Side-chain replacements in a nanobody against a GreA/GreB elongation factor

The target was a GreA/GreB family elongation factor from Staphylococcus epidermidis.

Target sequence: TNPLIIEDNPHNNLLQIRKTLTFIQLPAHQQQTYQILPSPQPHPFKPKISNQSPMPKPLIPKPLNHQLRVPLPNRAQMNVKIVQIK

Starting nanobody, numbered sequentially along the chain: QVQLVESGGALVQPGGSLRLSCAASGFEEDPNLWRWYRQAPGKEREWVAGMHSVVNSISYEDSVKGRFTISRDDARNTVYLQMNSLKPEDTAVYYCNVEHDRDYWGQGTQVTVSS

Folding the sequences together gives this model.
């Protein structure tokens, strides 16, 4: 038998309320970063978004590399991907 | 209760400018996906412009590109449509739409471009 290999579960860092989400828009690779809060007030220097908003809501509790389709202003859709959870 | 209220529609000569406003109230979370539609008499409602502030996407229908600009105020409760170089074919009732947990619509504001 092979020696024991301890692998980290890639899903150990799941997106949750109060964490900071970084995602990219595929295939364009634009990045955005927001802290997820239940009822955020606007802040000019610390972008925040509600855990109840349609964009981040389906990503909770998803792991790194999870992708989601997001509706666009012209009614098309695009993929966004979680690339960092802090 | 959620409300969207458009304003700024007027009668203007060709080549003129108008700024439409759409003020949102009653949302518990800031709305992030805003669209402008318009409907000319006897025609179907058509998409004009939109913005998604979370994914930082803005787009325009081809016939208004370069003439119309969508923007949002600092309080994130009001979206504008700056309309420049207006043409008679821009005559329509302009509607604000927010896609959130469902689609929300305003009452519309009339824009008339006529000599």
């Amino acid at each position: 038998t092979n020696p024991l290999i301890i692998e980290d579960n890639p899903h150990n860092n799941l997106l949750q309320i109060r964490k900071t989400l970084t995602f990219i828009q595929l295939p364009a690779h634009q990045q955005q970063t927001y802290q997820i809060l239940p009822s955020p007030q606007p802040h000019p220097f610390k972008p925040k978004i509600s855990n109840q908003s349609p964009m981040p809501k389906p990503l909770i509790p998803k792991p790194l590399n999870h992708q989601l389709r997001v509706p666009l202003p012209n009614r098309a859709q695009m993929n966004v991907k979680i690339v960092q959870i802090k | 209760q959620v409300q969207l209220v458009e304003s700024g529609g007027a009668l203007v000569q060709p080549g003129g400018s108008l700024r439409l406003s759409c003020a949102a109230s009653g949302f518990e979370e800031d709305p992030n996906l805003w669209r402008w539609y318009r409907q000319a008499p006897g025609k179907e409602r058509e998409w004009v412009a939109g913005m998604h502030s979370v994914v930082n996407s803005i787009s325009y229908e081809d016939s208004v590109k370069g003439r119309f600009t969508i923007s949002r105020d600092d309080a994130r409760n009001t979206v504008y449509l700056q309309m420049n170089s207006l043409k008679p074919e821009d005559t329509a009732v302009y509607y604000c739409n927010v896609e959130h947990d469902r689609d929300y619509w305003g009452q519309g504001t009339q824009v008339t471009v006529s000599s």

All structures and binding outcomes here were predicted by computer, and none was measured.

1. The first mutant changed the nanobody's Ser57 to Phe. This CDR2 serine had rested against the target's Pro73. Expected to be a stronger binder, the mutant became the incumbent, the best design so far. Phe57 reached the target's Leu72 and Met78 as well as Pro73, probably covering a hydrophobic patch too broad for serine.

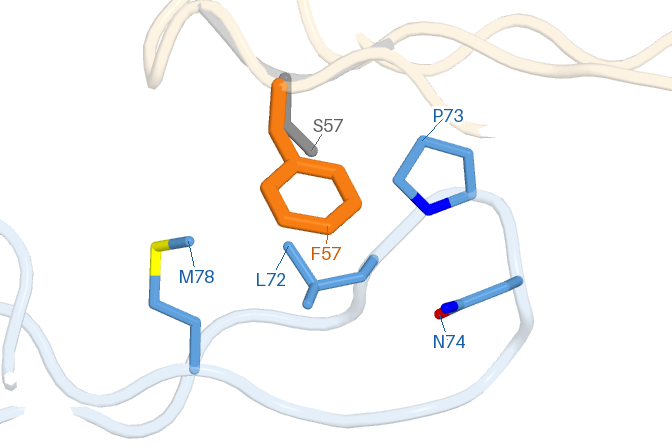
Ser57 to Phe beside target Leu72, Pro73 and Met78, with the old side chain gray, the new one orange and target residues blue. In every panel, a dashed line is a polar contact in that particular model; the discussion ignores those that don't recur across predictions.

2. Next came Val54 to Thr in CDR2 and Glu99 to Thr in CDR3. Val54 had nestled among the target's Phe23, Tyr34, Ile49 and Met55, while Glu99 grazed its Pro71. A far weaker binder was expected, and no reliable complex emerged. A hydroxyl may have been unwelcome in that greasy pocket, though either replacement could have been responsible.

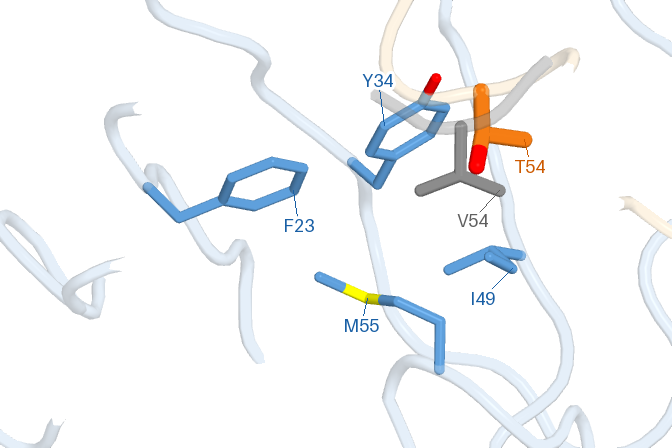
Val54 to Thr, laid onto the earlier pose, with target Phe23, Tyr34, Ile49 and Met55.

3. This mutant combined Asn32 to Ser in CDR1 with Asp103 to Trp in CDR3. Asn32 had brushed the target's Ile49 and Ser53, and Asp103 had no lasting partner. The mutant was expected to bind far more weakly and could not be placed with confidence. Such sparse contacts did not explain the loss.

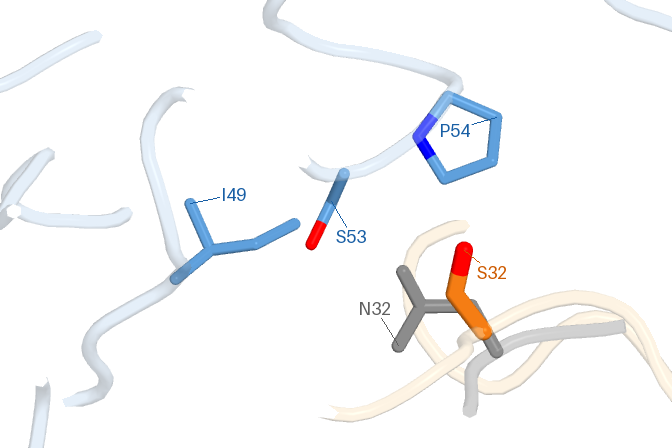
Asn32 to Ser near target Ile49, Ser53 and Pro54.

4. Leu33 to Ala in CDR1 was paired with Val55 to Ile in CDR2. Leu33 had lain against the target's Pro71 and Pro73, and Val55 against its Phe23 and Met78. The prediction was for a much weaker binder, without a dependable pose. Alanine may have left a gap over the prolines, or isoleucine may have crowded its neighbors.

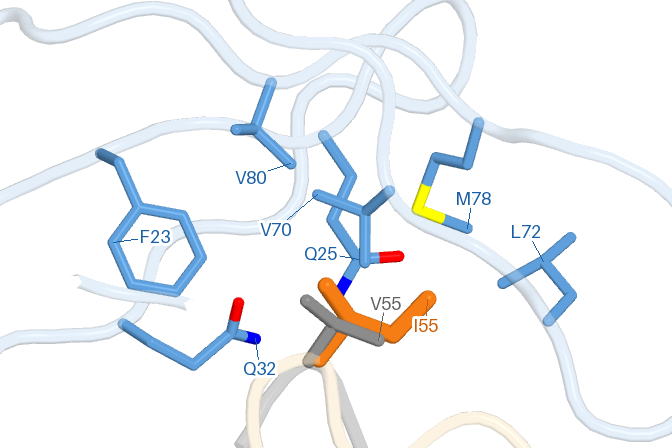
Val55 to Ile, laid onto the earlier pose, with target Phe23, Gln25 and Met78.

5. Asn32 to Glu and Glu99 to Asp altered two residues that had only skimmed the target, the first at Ile49 and Ser53, the second at Pro71. This mutant was expected to be a stronger binder, and both replacements were carried forward. Glu32 packed against the target's Pro54 and Met55 and hydrogen-bonded to the Met55 backbone, whereas Asp99 just grazed its Arg75. Glutamate's longer reach was a plausible cause, although it was not tested alone.

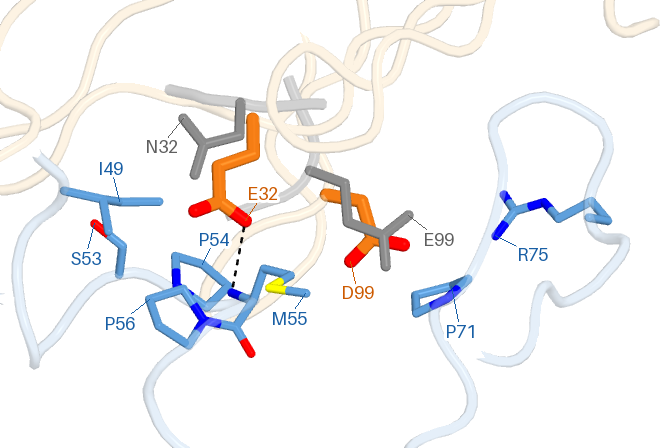
Asn32 to Glu and Glu99 to Asp, with target Pro54, Met55, Pro71 and Arg75.

6. Val54 to Leu came with His100 to Ser in CDR3. In the incumbent, Val54 touched the target's Tyr34, Ile49 and Met55, and His100 leaned on its Pro54. Expected binding was far weaker. Leu54 kept valine's partners, but Ser100 hardly reached Pro54. Losing the histidine ring may have mattered, as may leucine's different shape.

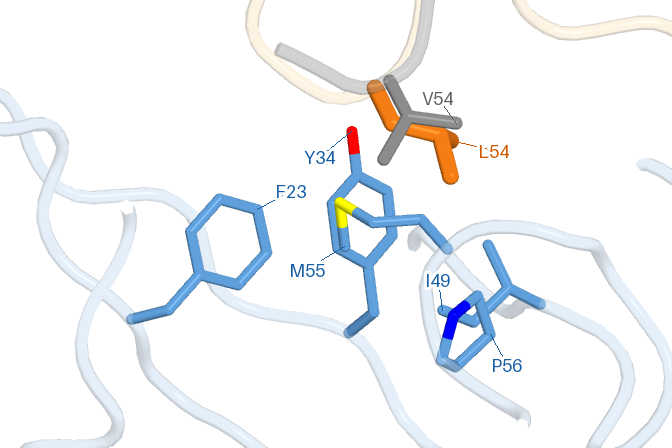
Val54 to Leu among target Tyr34, Ile49 and Met55.

7. The next replacements were Arg35 to Glu in CDR1 and Val54 to Ile. Arg35 had hydrogen-bonded to the target's backbone at Leu72 and Pro73, close to the like charge of its Arg75. Val54 had contacted the target's Tyr34, Ile49 and Met55. A stronger binder was expected, making this the new incumbent. Glu35 packed against the target's Pro73 and hydrogen-bonded to its Asn74 backbone, while Ile54 added its Phe23 and Pro56 as partners. The nanobody's Glu29 also gained a salt bridge to the target's Lys57. Reduced repulsion and a fuller pocket could both have helped.

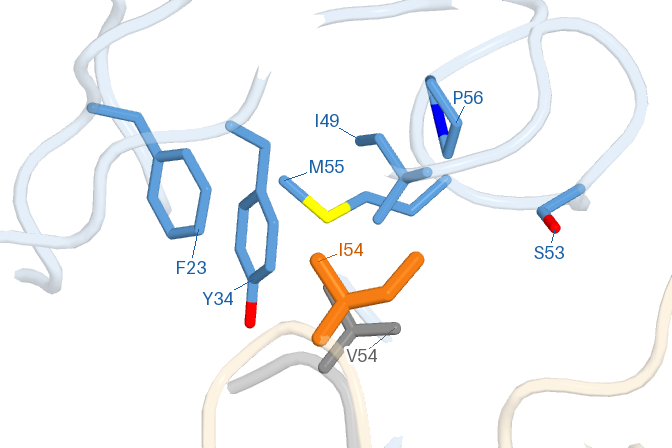
Val54 to Ile among target Phe23, Tyr34, Ile49, Met55 and Pro56.

8. Two CDR2 residues changed together, Ser53 to Leu and Phe57 to Pro. The nanobody's Ser53 had made a backbone hydrogen bond to the target's Tyr34, and Phe57 had covered its Leu72 and Pro73. The mutant was expected to be far weaker and had no convincing pose. Proline removed the aromatic ring and may have bent the loop, though leucine's bulk could also have interfered.

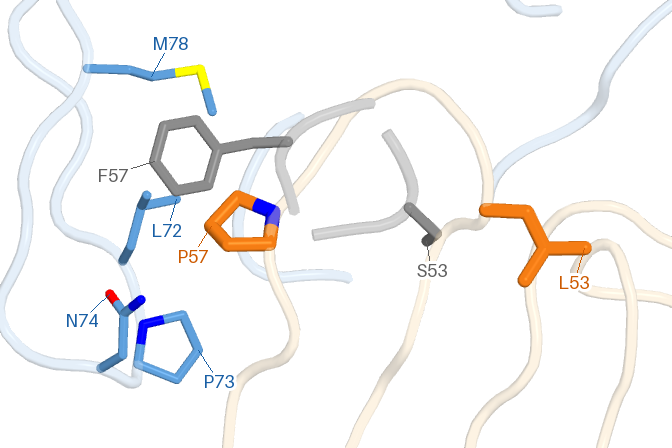
Phe57 to Pro and Ser53 to Leu, with target Leu72, Pro73 and Met78.

9. Asp30 to Arg in CDR1 accompanied His52 to Pro in CDR2. Asp30 had hydrogen-bonded to the target's Ser50 and, through its backbone, to the target's Gln52 and Ser53. His52 had pressed against the target's Val70 and Leu72. Binding was expected to weaken greatly, and no trustworthy complex formed. Arginine may have disrupted the hydrogen bonds, or proline may have distorted CDR2.

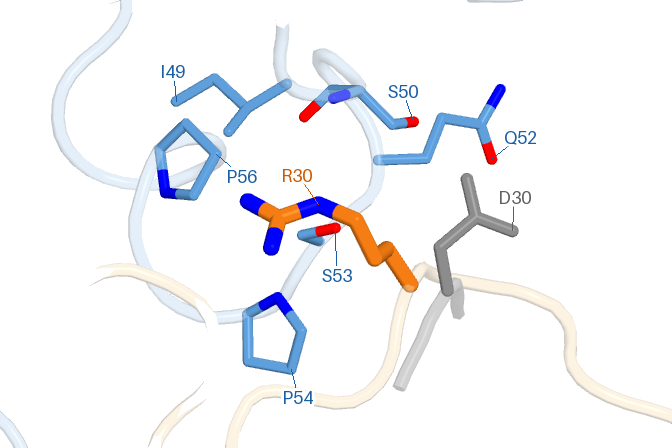
Asp30 to Arg, laid onto the earlier pose, with target Ser50, Gln52 and Ser53.

10. This mutant carried Ile54 to Leu and, in CDR3, Arg102 to Lys. Ile54 had filled the target's pocket from Phe23 to Pro56, and Arg102 had sat near its positively charged Arg75. The result was expected to be a weaker binder. Leu54 lost both of those pocket residues, Lys102 found no stable partner, and the nanobody's Asp30 let go of the target's Ser50. A poorer pocket fit seemed likely, though lysine could have contributed.

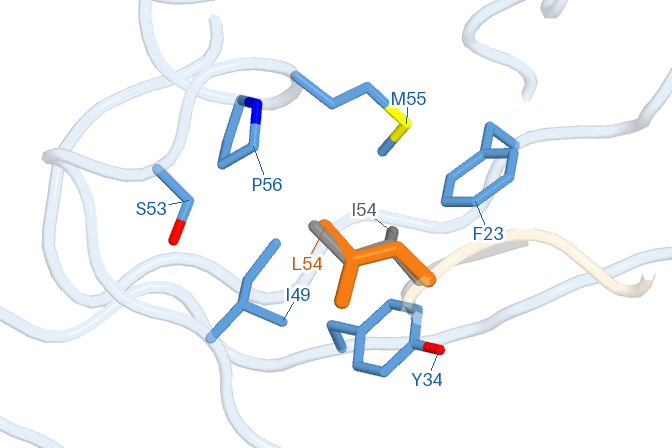
Ile54 to Leu with target Phe23, Tyr34, Ile49, Met55 and Pro56.

11. Gly50 to Ser and Phe57 to Tyr both fell in CDR2. Gly50 had lightly touched the target's Pro73, and Phe57 had packed against its Leu72 and Pro73. A much weaker binder was expected, with its placement uncertain. Each replacement added a hydroxyl, and this snug, nonpolar contact may have lacked room for one or both.

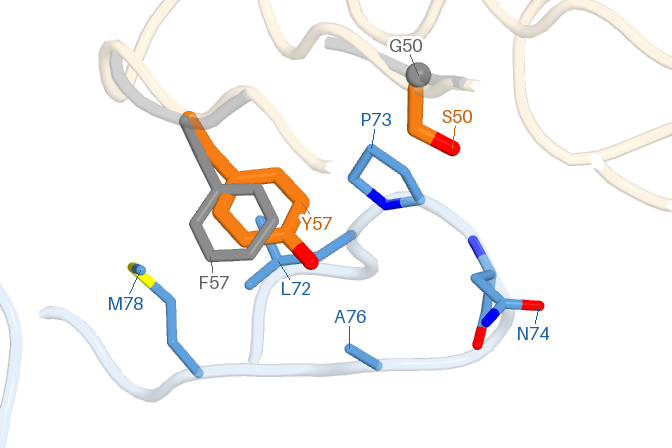
Phe57 to Tyr and Gly50 to Ser, laid onto the earlier pose, with target Leu72, Pro73 and Met78.

12. In CDR1, Glu29 to Leu was joined by Glu32 to Asn. Both glutamates had touched the target's Pro54. Glu29 had also paired with its Lys57, and Glu32 had packed against and hydrogen-bonded to its Met55. This mutant was expected to bind more weakly. Leu29 contacted the target's Gln52 and Pro54 but could form no salt bridge, and Asn32 kept only the hydrogen bond. Either loss might have accounted for the decline.

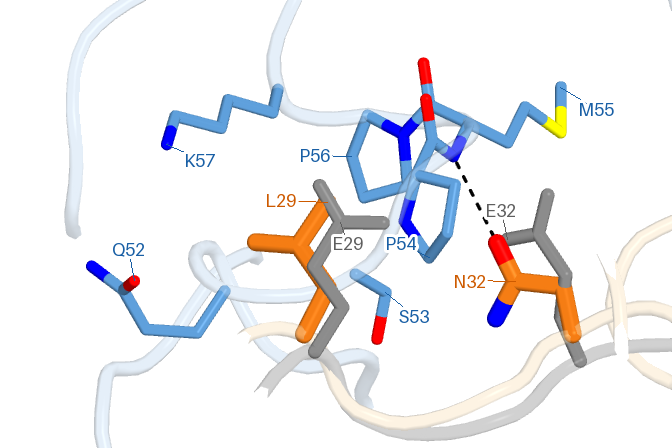
Glu32 to Asn and Glu29 to Leu beside target Pro54, Met55 and Lys57.

13. Ile54 to Leu was then tried alone. Isoleucine had touched the target's Phe23, Tyr34, Ile49, Met55 and Pro56. The mutant was expected to be a weaker binder. Phe23 and Pro56 again dropped away, as did the bond between the nanobody's Asp30 and the target's Ser50. Because these two side chains are isomers, the pocket apparently discriminated by shape, preferring a branch next to the backbone.

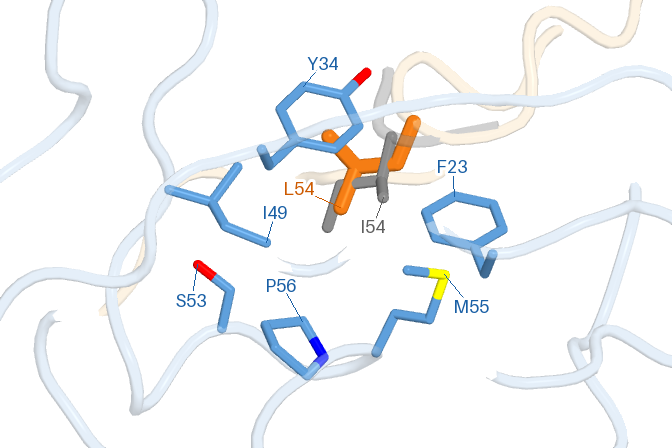
Ile54 to Leu with target Phe23, Ile49, Met55 and Pro56.

14. His52 to Ile replaced the ring that had rested on the target's Val70 and Leu72. Far weaker binding was expected, and no credible pose was found. Although its target partners were hydrophobic, this position seemed to need histidine's flat shape or its polarity.

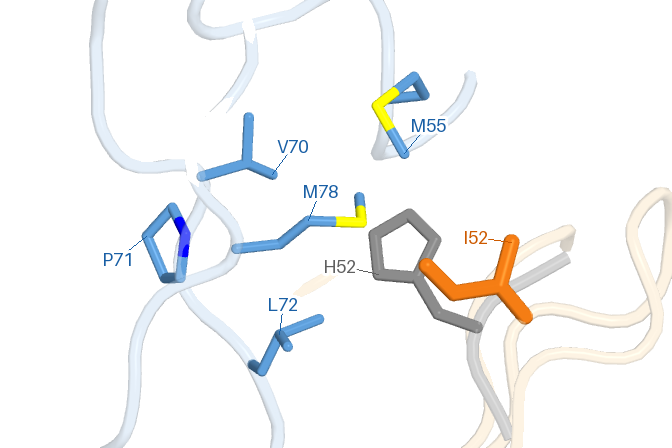
His52 to Ile near target Val70, Pro71 and Leu72.

15. Glu32 to Tyr and Ile54 to Trp introduced aromatic rings. Glu32 had engaged the target's Pro54 and Met55, and Ile54 had occupied the adjoining pocket. The expectation was a far weaker binder, with no settled position on the target. Tryptophan may have overfilled the pocket, and tyrosine may have been unable to reproduce glutamate's hydrogen bond.

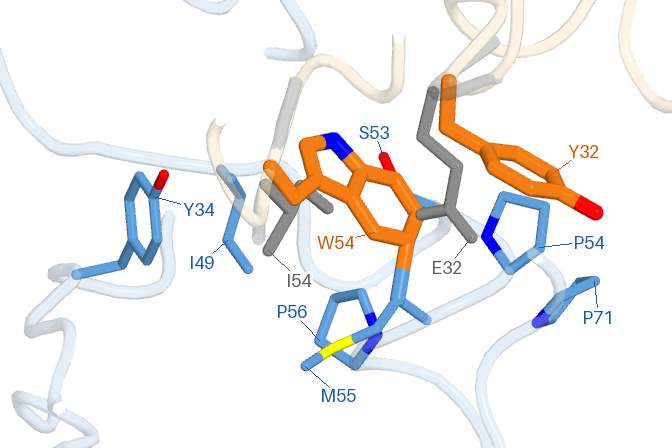
Ile54 to Trp and Glu32 to Tyr, with target Tyr34, Ile49, Pro54 and Met55.

16. Leu33 to Glu was combined with His100 to Asn. Leu33 had packed against the target's Leu72 and Pro73, and His100 had hydrogen-bonded to its Leu72 backbone. This mutant was expected to be much weaker and could not be positioned reliably. A charge on that nonpolar surface was probably costly, and the shorter asparagine may have missed the backbone.

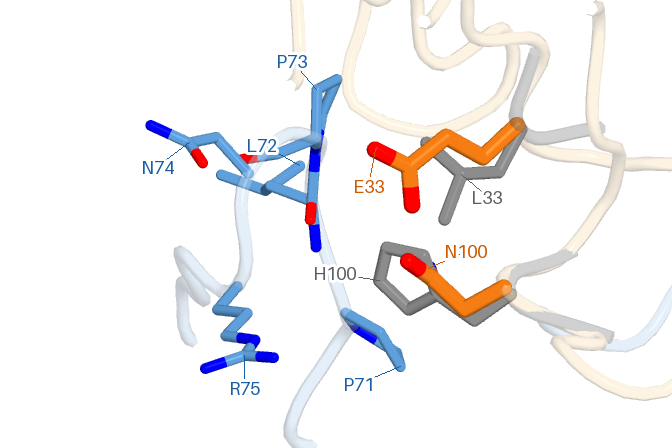
His100 to Asn and Leu33 to Glu, laid onto the earlier pose, with target Leu72 and Pro73.

The best design overall was mutant 7, carrying Asn32 to Glu, Arg35 to Glu, Val54 to Ile, Ser57 to Phe and Glu99 to Asp. It was expected to be a far stronger binder than the starting nanobody, although its modelled interface was only moderately confident.

Final sequence: QVQLVESGGALVQPGGSLRLSCAASGFEEDPELWEWYRQAPGKEREWVAGMHSIVNFISYEDSVKGRFTISRDDARNTVYLQMNSLKPEDTAVYYCNVDHDRDYWGQGTQVTVSS

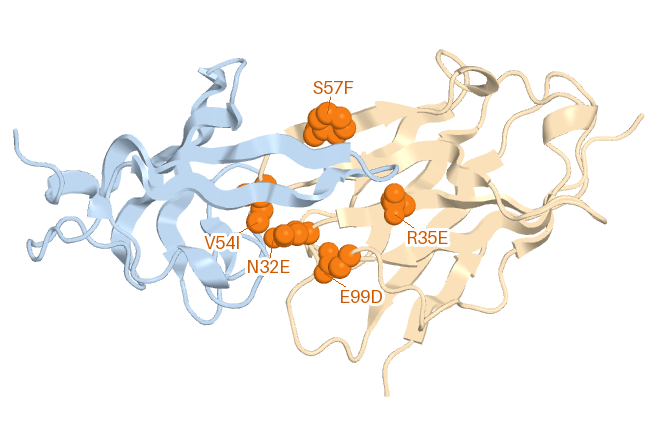
The whole final complex, with the target pale blue, the nanobody pale orange and side chains that differ from the start as orange spheres.

The predictions favored a binder that covered two hydrophobic areas of the target. The pocket formed by Phe23, Tyr34, Ile49, Met55 and Pro56 suited isoleucine at nanobody position 54, with Val55 alongside. The target's stretch from Val70 to Pro73 suited the nanobody's Phe57, His52 and Leu33, with its framework Trp47 nearby. The preferences at 52, 54 and 57 were the best supported, since each had a single-replacement test.

Around this core, the predictions favored acidic nanobody residues: Glu29 facing the target's Lys57, Asp30 at its Ser50, Glu32 at its Met55 backbone, and glutamate instead of arginine at 35, near its Arg75. They argued against leucine at nanobody position 54 and isoleucine at 52. On the looser evidence of paired replacements, they also disfavored proline in CDR2, polar or oversized side chains at 54, a small or charged residue at 33, and giving up His100.